The ArsR family transcriptional regulator poses a mixed chemical problem: its site combines helices bearing acidic, basic and oily side chains with a proline-rich loop. An antibody must cover the nonpolar patches without stranding polar groups away from water. All structures and binding outcomes here are computed, not measured.

Target sequence: MLKRPVGGQRLEILEWLRDPAAHFPPQRHGDPVEDGVTAAAVAAKLGVPLAVATTHLGLLAGIGAVRTKKIRWRTFYRPDEVRIAEVARMFEKGW

Starting antibody Fv: VH: QVQLVQSGAEVKKPGSSVKVSCKASGGTFSNAVISWVRQAPGQGLEYLGYIAPGYDKARYNQKFKGRVTITADKSTSTAYMELSSLRSEDTAVYYCARGDYAYTWSNEREYWGQGTMVTVSS VL: DVVMTQSPLSLPVTLGQPASISCRSSQSLLYLLGFNNLYWFQQRPGQSPRRLIYKVSNRDSGVPDRFSGSGSGTDFTLKISRVEAEDVGVYYCMQKGPFLRTFGQGTKLEIK

Predicted starting complex, target first:
């Protein structure tokens, strides 16, 4: 069975973050809906090492599609719907 | 091993409500996502919404907002879909479908109930 | 809302011959930063639907390799390389987006 390209994984992560109750089990720490999703949860869903998931999330945060929130020692990632819409409008217009 | 067994067929009058049950066995119910889909006779599939029982959160197709309520009872591993203010065009087979939070993106298994016929007639 | 349009709606095919089903979305699925969130379902006569393809081109467990999916953006295709009698039924595409899921209207595949 062919694995998905690495770039495709980042786009899937973004989809999951936009509706986390549909894609992530309840977590012991933090609420994926209210607080966002941890890199560990993303790594578990992708079946990849934590460092790989953290790299994907860092790249998404770097382009502004994802925002971070720290609660104690944990970093939570959530979508920036305004930024996502801006980038999508650029592609629709043929940029 | 996952199974979804739905409640039996119902005949309803316009203006009433129907509540269809979907009992899940196998797997961990708190890790399930239960979706509801309907199919009018001779027609295609139409998505109603879902519930994530572990969060006790439901999301609805905007078309049905205000008429559909999706709930779950974790103690009986049963999801419910209630449709109110029934009309003749709500006559359909109603399916529940179950996914879970797969840990790999290569394959998320999906299981379907047998369907429940709801007939709305005067 | 994203509208999914299938063609053809009726597809008679001779056993052993290829079949091709088209699905077009009213909005580019790349709108979500290039994500191809497109699924294919099969519903055999008298049965509940069954997922065949997830994420454009990935076969579900137990789906024969004669089924393949392709496409991106607005245009997607399900192909059956050699139609068998058990393939009779209705095929639906579905997009899974931030505003829930929407199905195409279905394509009825028949032998002959």
């Amino acid at each position: 069975m062919l694995k998905r390209p690495v770039g495709g994984q980042r786009l899937e992560i973004l989809e999951w973050l936009r509706d986390p109750a549909a894609h992530f089990p309840p977590q012991r720490h933090g609420d994926p809906v209210e607080d966002g999703v941890t890199a560990a949860a993303v790594a578990a869903k992708l079946g990849v090492p934590l460092a790989v998931a953290t790299t994907h999330l860092g790249l998404l945060a770097g382009i502004g599609a994802v925002r971070t929130k720290k609660i104690r020692w944990r970093t939570f990632y959530r979508p920036d719907e305004v930024r996502i819409a801006e980038v999508a409008r650029m592609f629709e217009k043929g940029w | 091993q996952v199974q979804l067994v739905q409640s039996g067929a119902e005949v309803k009058k316009p203006g009433s409500s129907v509540k269809v049950s979907c009992k899940a066995s196998g797997g961990t119910f708190s890790n399930a996502v239960i979706s509801w889909v309907r199919q009018a006779p001779g027609q295609g599939l139409e998505y109603l919404g879902y519930i994530a029982p572990g969060y006790d959160k439901a999301r609805y197709n905007q078309k049905f907002k205000g008429r559909v309520t999706i709930t779950a009872d974790k103690s009986t591993s049963t999801a419910y879909m209630e449709l109110s203010s029934l009309r003749s065009e709500d006559t359909a087979v109603y399916y529940c479908a179950r996914g879970d939070y797969a840990y790999t993106w290569s394959n998320e298994r999906e299981y379907w109930g047998q369907g429940t016929m709801v007939t709305v007639s005067s | 809302d994203v509208v999914m349009t299938q063609s053809p709606l009726s597809l008679p095919v001779t056993l052993g011959q290829p079949a091709s089903i088209s699905c077009r979305s009213s909005q580019s699925l790349l709108y979500l930063l290039g994500f191809n969130n497109l699924y294919w379902f099969q519903q055999r006569p008298g049965q509940s639907p069954r997922r065949l393809i997830y994420k454009v081109s990935n076969r579900d467990s137990g789906v024969p390799d004669r089924f393949s999916g392709s496409g991106s953006g607005t245009d997607f295709t399900l192909k059956i390389s050699r139609v068998e009698a058990e393939d009779v039924g209705v095929y639906y595409c579905m997009q899974k987006g931030p505003f829930l899921r929407t199905f195409g209207q279905g394509t009825k595949l028949e032998i002959k």

Numbering runs sequentially along each chain. Antibody residues carry VH or VL; unlabelled residues are the target's. Each variant is built from and compared with the incumbent, the best design so far, which changes only when bettered.

Problem: VH Tyr55 in CDR-H2 covers Ala21, Phe24, Pro25, Pro26 and Pro32, hydrogen-bonding to the loop backbone; VH Ala102 grazes Lys45. Are VH Y55M and A102W likely to reinforce the interaction?

Solution: No, it is likely left as is. The pose shifts, and VH Trp102 bonds to the Ala21 and Phe24 backbone, perhaps offsetting bonds lost at VH 55 and 101.

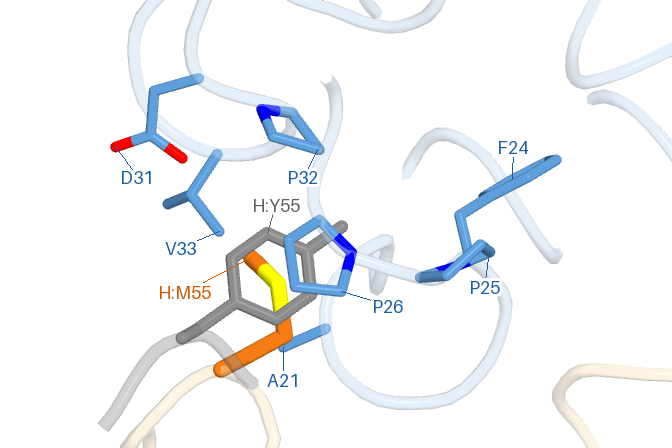
VH Y55M near Ala21, Pro26 and Pro32, with the old side chain gray, the new orange and target residues blue. The close-ups each come from a single predicted structure, whose polar contacts are dashed; the discussion ignores those that don't recur across predictions.

Problem: VL Leu32 in CDR-L1 brushes Arg18. Is VL L32Y enhancing, neutral or detrimental for predicted affinity?

Solution: Neutral. Tyrosine only skims Arg18, Ile84 and Ala88, probably burying little surface.

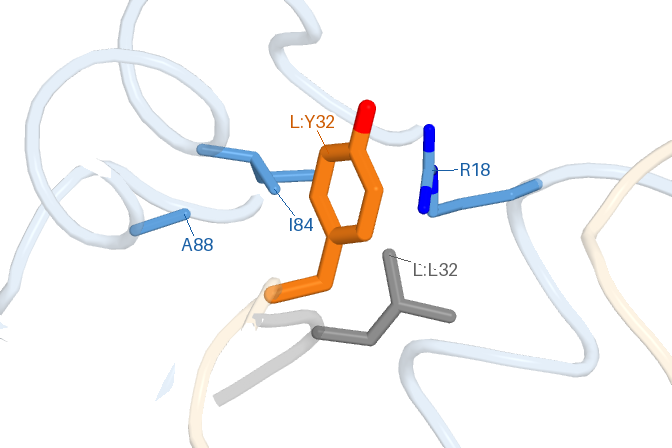
VL L32Y near Arg18, Ile84 and Ala88.

Problem: In CDR-H3, VH Thr104 grazes Lys45 and VH Trp105 meets Arg4, Gln9 and Glu12. Do VH T104V and W105Y benefit modelled engagement?

Solution: No, they are inconsequential. Both form main-chain hydrogen bonds with Lys45 and the tyrosine meets Leu46, apparently an even trade for the old contacts.

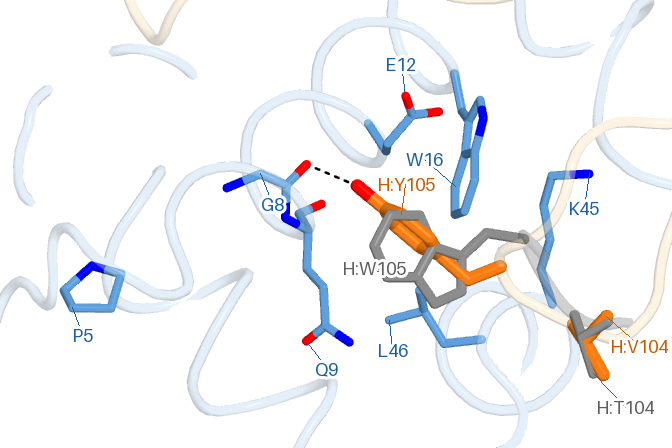
VH T104V and W105Y near Glu12, Lys45 and Leu46.

Problem: VH Tyr50 hydrogen-bonds to Asp19 and touches Ala22; VL Tyr31 rests against Ala88 and Glu92. What is the expected effect of VH Y50H with VL Y31N?

Solution: Binding is expected to diminish greatly. No reliable pose emerges. Shrinking both tyrosines may remove support from both chains.

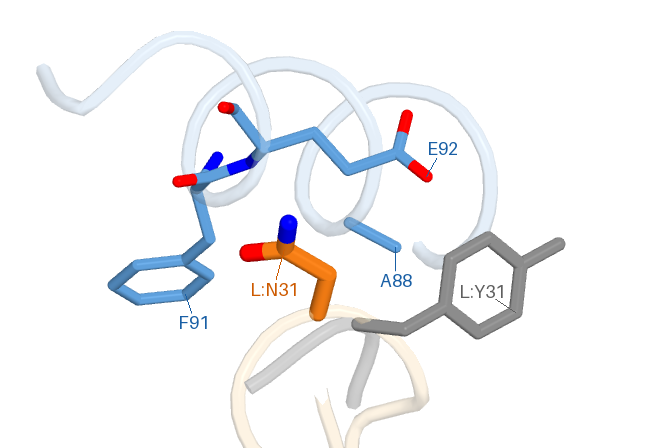
VL Y31N near Ala88, Phe91 and Glu92.

Problem: VL Gly34 lies at the edge of Leu11. Does VL G34L give tighter, looser or the same predicted binding?

Solution: The same. Leucine finds no lasting partner, so its bulk seems unused.

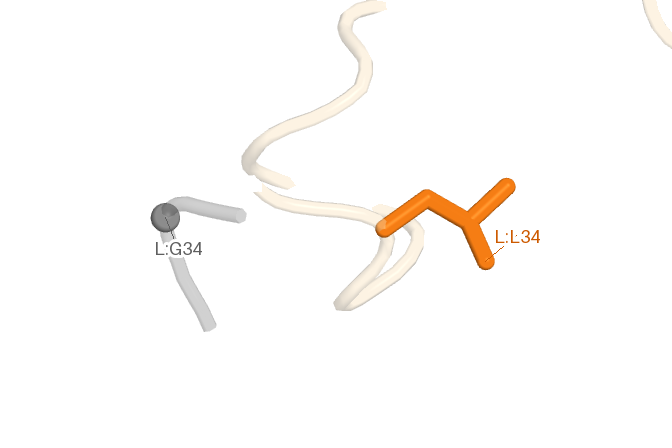
VL G34L, with the old binder laid onto the new pose and no target residue close enough to draw.

Problem: VH Tyr55 lies across the proline-rich loop, and VL Asn37 hydrogen-bonds to Glu15. Are VH Y55R and VL N37Y likely to reinforce the interaction?

Solution: No, it is likely undermined severely. The antibody cannot be placed with confidence. Charge against the prolines or crowding at Glu15 could be responsible.

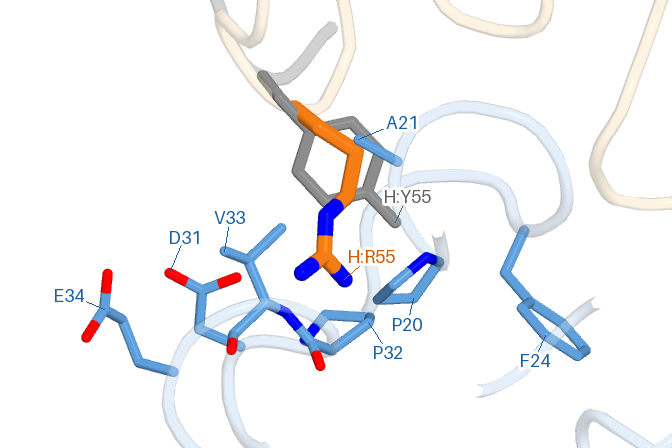
VH Y55R laid onto the earlier pose, near Ala21, Phe24 and Pro32.

Problem: VL Tyr31 contacts helical Ala88 and Glu92. How does VL Y31N alone classify for predicted affinity?

Solution: Detrimental. Again no dependable pose forms; asparagine may be too small and polar here. The loss is milder than with VH Y50H included, suggesting that histidine adds harm.

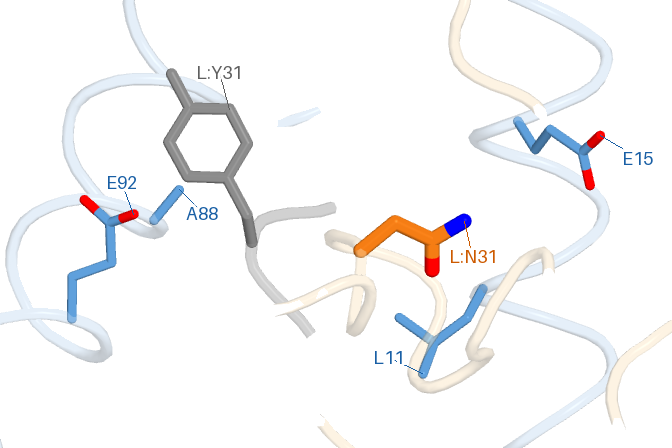
VL Y31N laid onto the earlier pose, near Ala88 and Glu92.

Problem: VH Tyr55 covers the loop, while VH Tyr101 touches Ala22 through Pro25 and bonds to the Ala21 backbone. Can VH Y55W with Y101T be regarded as beneficial?

Solution: Yes, the pair is predicted to be beneficial, and this variant becomes the incumbent. Tryptophan keeps the Phe24 backbone bond and reaches Gln27. Threonine retains His23 through Pro25 and bonds through its backbone to Lys45, while VH Lys57 pairs with Asp31. Broader loop coverage may help, but neither replacement can be credited alone.

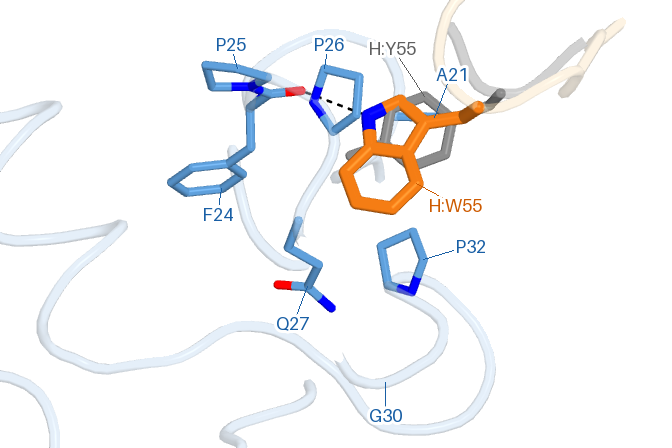
VH Y55W near Phe24, Pro26, Gln27 and Pro32.

Problem: VH Trp55 now spans the loop and bonds to the Phe24 backbone. What is the expected effect of VH W55L?

Solution: Essentially none is expected. Leucine loses that bond but keeps Ala21, Pro26 and Pro32. Nonpolar contact may suffice, perhaps aided by a new VH Lys57 salt bridge to Glu34.

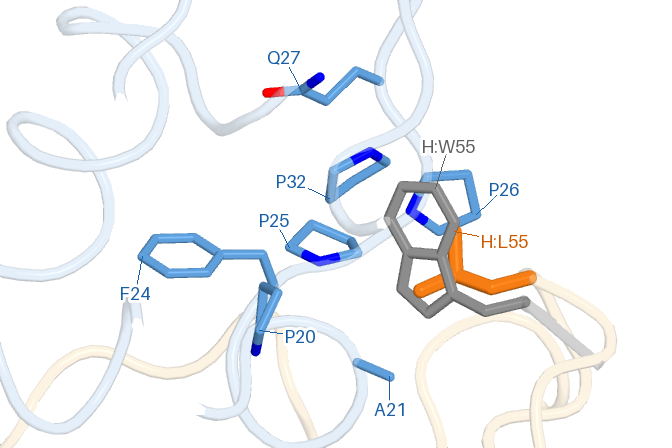
VH W55L near Ala21, Pro26 and Pro32.

Problem: VH Trp105 now lacks a stable partner, and VL Pro98 in CDR-L3 leans on Arg18. What is the verdict on VH W105S with VL P98H?

Solution: Predicted binding is the same. Serine makes a main-chain bond with Lys45, and histidine bonds to the Arg18 backbone. These may merely replace bonds to water.

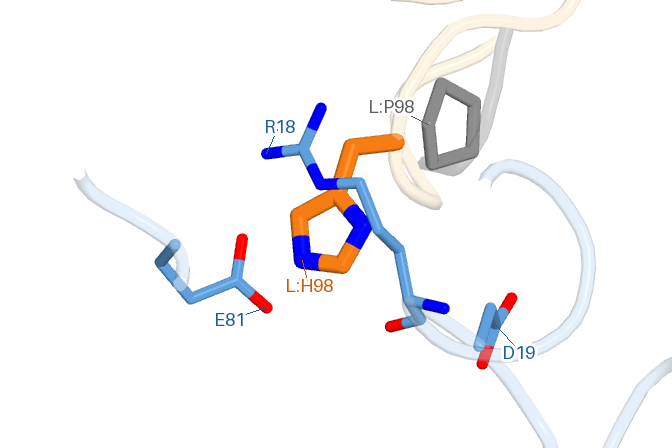
VL P98H near Arg18, Asp19 and Glu81.

Problem: VH Asn31 skims Pro25 and Pro26; VL Phe35 sits against Leu11. Are VH N31S and VL F35E likely to reinforce the interaction?

Solution: No, it is likely undermined. Serine holds no contact, glutamate pairs with Arg4, and VL Leu33 leaves Ile84. The salt bridge probably cannot repay the lost nonpolar contact.

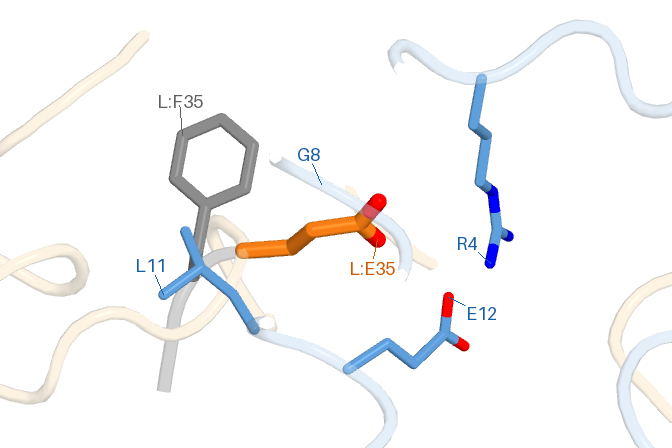
VL F35E near Arg4, Leu11 and Glu12.

Problem: VL Phe99 lightly meets Arg18. Is VL F99Y enhancing, neutral or detrimental for computed affinity?

Solution: Neutral. Tyrosine hydrogen-bonds to Glu81 and VH Trp105 regains contacts, yet these additions bring no evident gain.

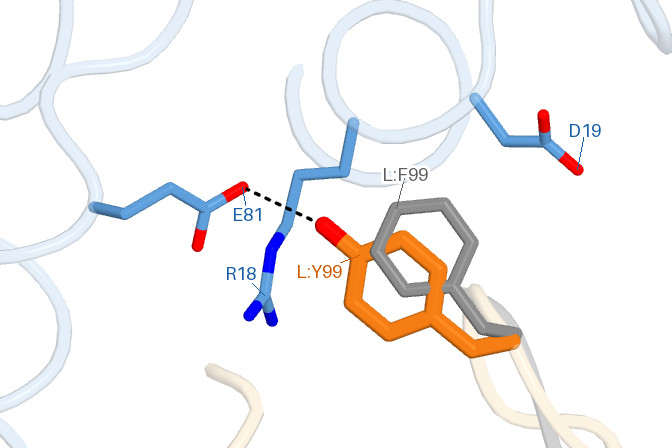
VL F99Y near Arg18, Asp19 and Glu81.

Problem: VH Trp105 has no consistent contact in the incumbent. Can VH W105P be regarded as beneficial?

Solution: Yes, it benefits predicted engagement and is carried forward. Proline settles against Trp16, and VH Thr101 gains Ala22. Its ring may fit there while stiffening CDR-H3, a restraint that the earlier tyrosine and serine cannot supply.

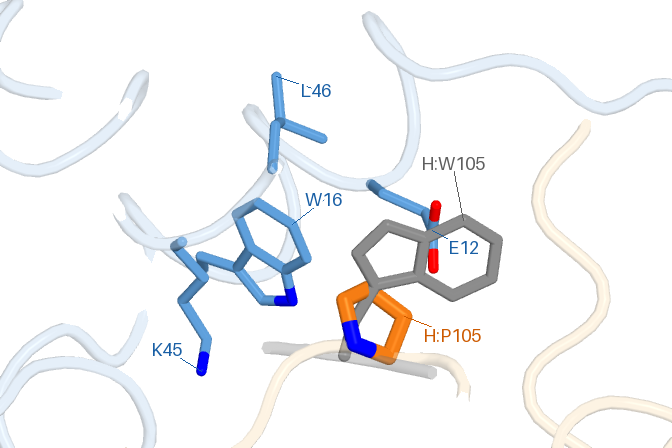
VH W105P near Trp16, Lys45 and Leu46.

Problem: VL Phe35 covers Leu11 and Glu15, and VL Pro98 touches Arg18. What is the expected effect of VL F35H with P98D?

Solution: Binding is expected to diminish. Aspartate pairs with Arg18, but histidine keeps only Leu11, and VH Arg59 loses contacts with Arg18 and Asp19. Both polar replacements at VL 35 accompany losses, suggesting a nonpolar preference, though neither is tested alone.

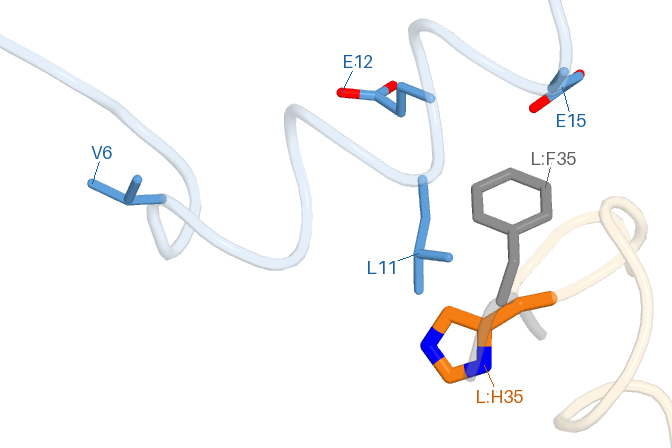
VL F35H near Leu11 and Glu15.

Problem: VH Gly99 has no regular partner, while VL Pro98 rests on Arg18. Do VH G99R and VL P98R give tighter, looser or the same binding?

Solution: Tighter, by prediction, and both join the incumbent. VH Arg99 bonds to the Ala22 backbone. VL Arg98 bonds to the Arg18 backbone and forms a salt bridge with Glu81, while VL Lys96 pairs with Glu15. Together these apparently outweigh repulsion from nearby Lys45 and Arg18, and contacts lost by VH Lys57 and VH Arg59.

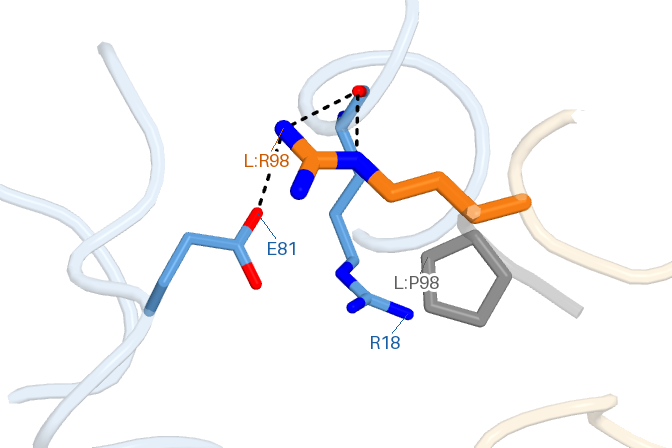
VL P98R near Arg18 and Glu81.

Problem: VH Trp55 spans the loop, and VL Tyr31 now meets Phe91 and Glu92. Are VH W55F and VL Y31I likely to reinforce the interaction?

Solution: No, it is likely unchanged. Phenylalanine keeps most loop contacts without the hydrogen bond, and isoleucine keeps Glu92. Nonpolar bulk seems adequate at both positions.

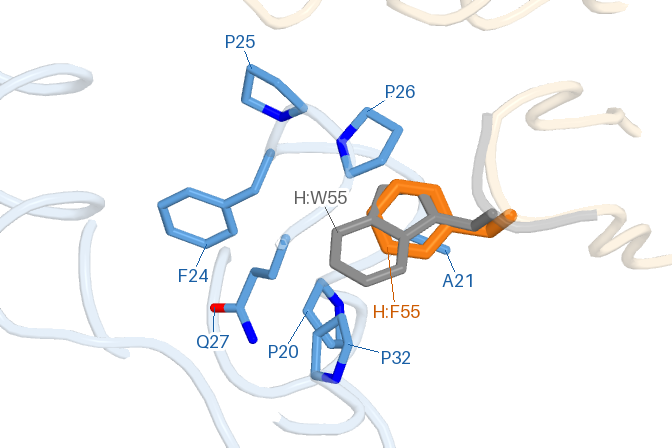
VH W55F near Phe24, Pro25, Pro26 and Pro32.

Problem: Neither VH Glu108 nor framework VL Tyr54 holds onto the target. How does VH E108R with VL Y54W classify for predicted affinity?

Solution: Detrimental. Neither new residue engages steadily, and VH Tyr103 gains Ala44. The contacts do not explain the loss.

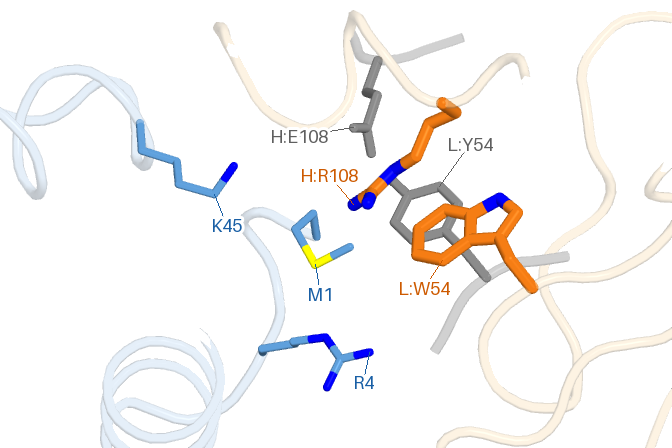
VH E108R and VL Y54W with Met1, Arg4 and Lys45.

Problem: VH Ala52 touches Ala21, and VL Lys55 forms a salt bridge with Glu15. Can VH A52S with VL K55L be regarded as beneficial?

Solution: No, the pair is predicted to be detrimental. Serine adds a bond to the Ala21 backbone, but leucine merely brushes Arg4 and Glu12. Losing the salt bridge is the likelier cause.

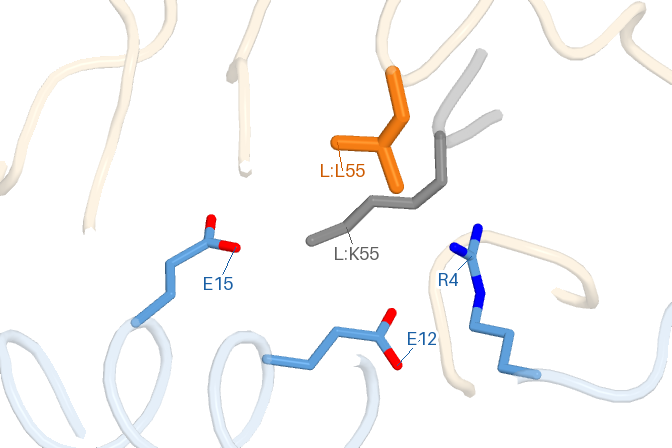
VL K55L near Arg4, Glu12 and Glu15.

The best design carries VH Y55W, G99R, Y101T and W105P with VL P98R. Its predicted binding is far better than the start's, with moderate confidence in the modelled interface.

Final sequence: VH: QVQLVQSGAEVKKPGSSVKVSCKASGGTFSNAVISWVRQAPGQGLEYLGYIAPGWDKARYNQKFKGRVTITADKSTSTAYMELSSLRSEDTAVYYCARRDTAYTPSNEREYWGQGTMVTVSS VL: DVVMTQSPLSLPVTLGQPASISCRSSQSLLYLLGFNNLYWFQQRPGQSPRRLIYKVSNRDSGVPDRFSGSGSGTDFTLKISRVEAEDVGVYYCMQKGRFLRTFGQGTKLEIK

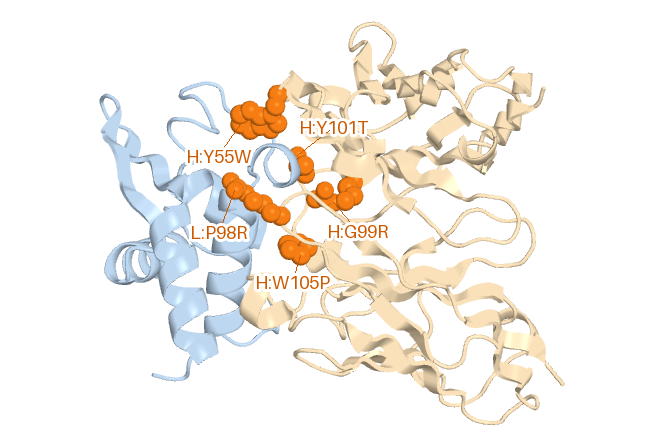
The final complex, with the target pale blue, the antibody pale orange and side chains differing from the start as orange spheres.

The predictions favor nonpolar cover ringed by polar partners. On the proline-rich loop, VH 55 suits a sizeable hydrophobic side chain, with tryptophan, phenylalanine and leucine comparable alongside VH Thr101. On the helices, they favor proline at VH 105 against Trp16, phenylalanine at VL 35 over Leu11, and tyrosine or isoleucine at VL 31 near Glu92.

Among polar contacts, they favor keeping VH Tyr50 at Asp19 and VL Asn37 and VL Lys55 at Glu15, with arginines together at VH 99 and VL 98 to reach backbone groups and Glu81. They disfavor asparagine at VL 31 and, on evidence from paired replacements, arginine at VH 55, polar residues at VL 35 and removal of Glu15's partners. An extra hydrogen bond or salt bridge does not by itself ensure better predicted binding.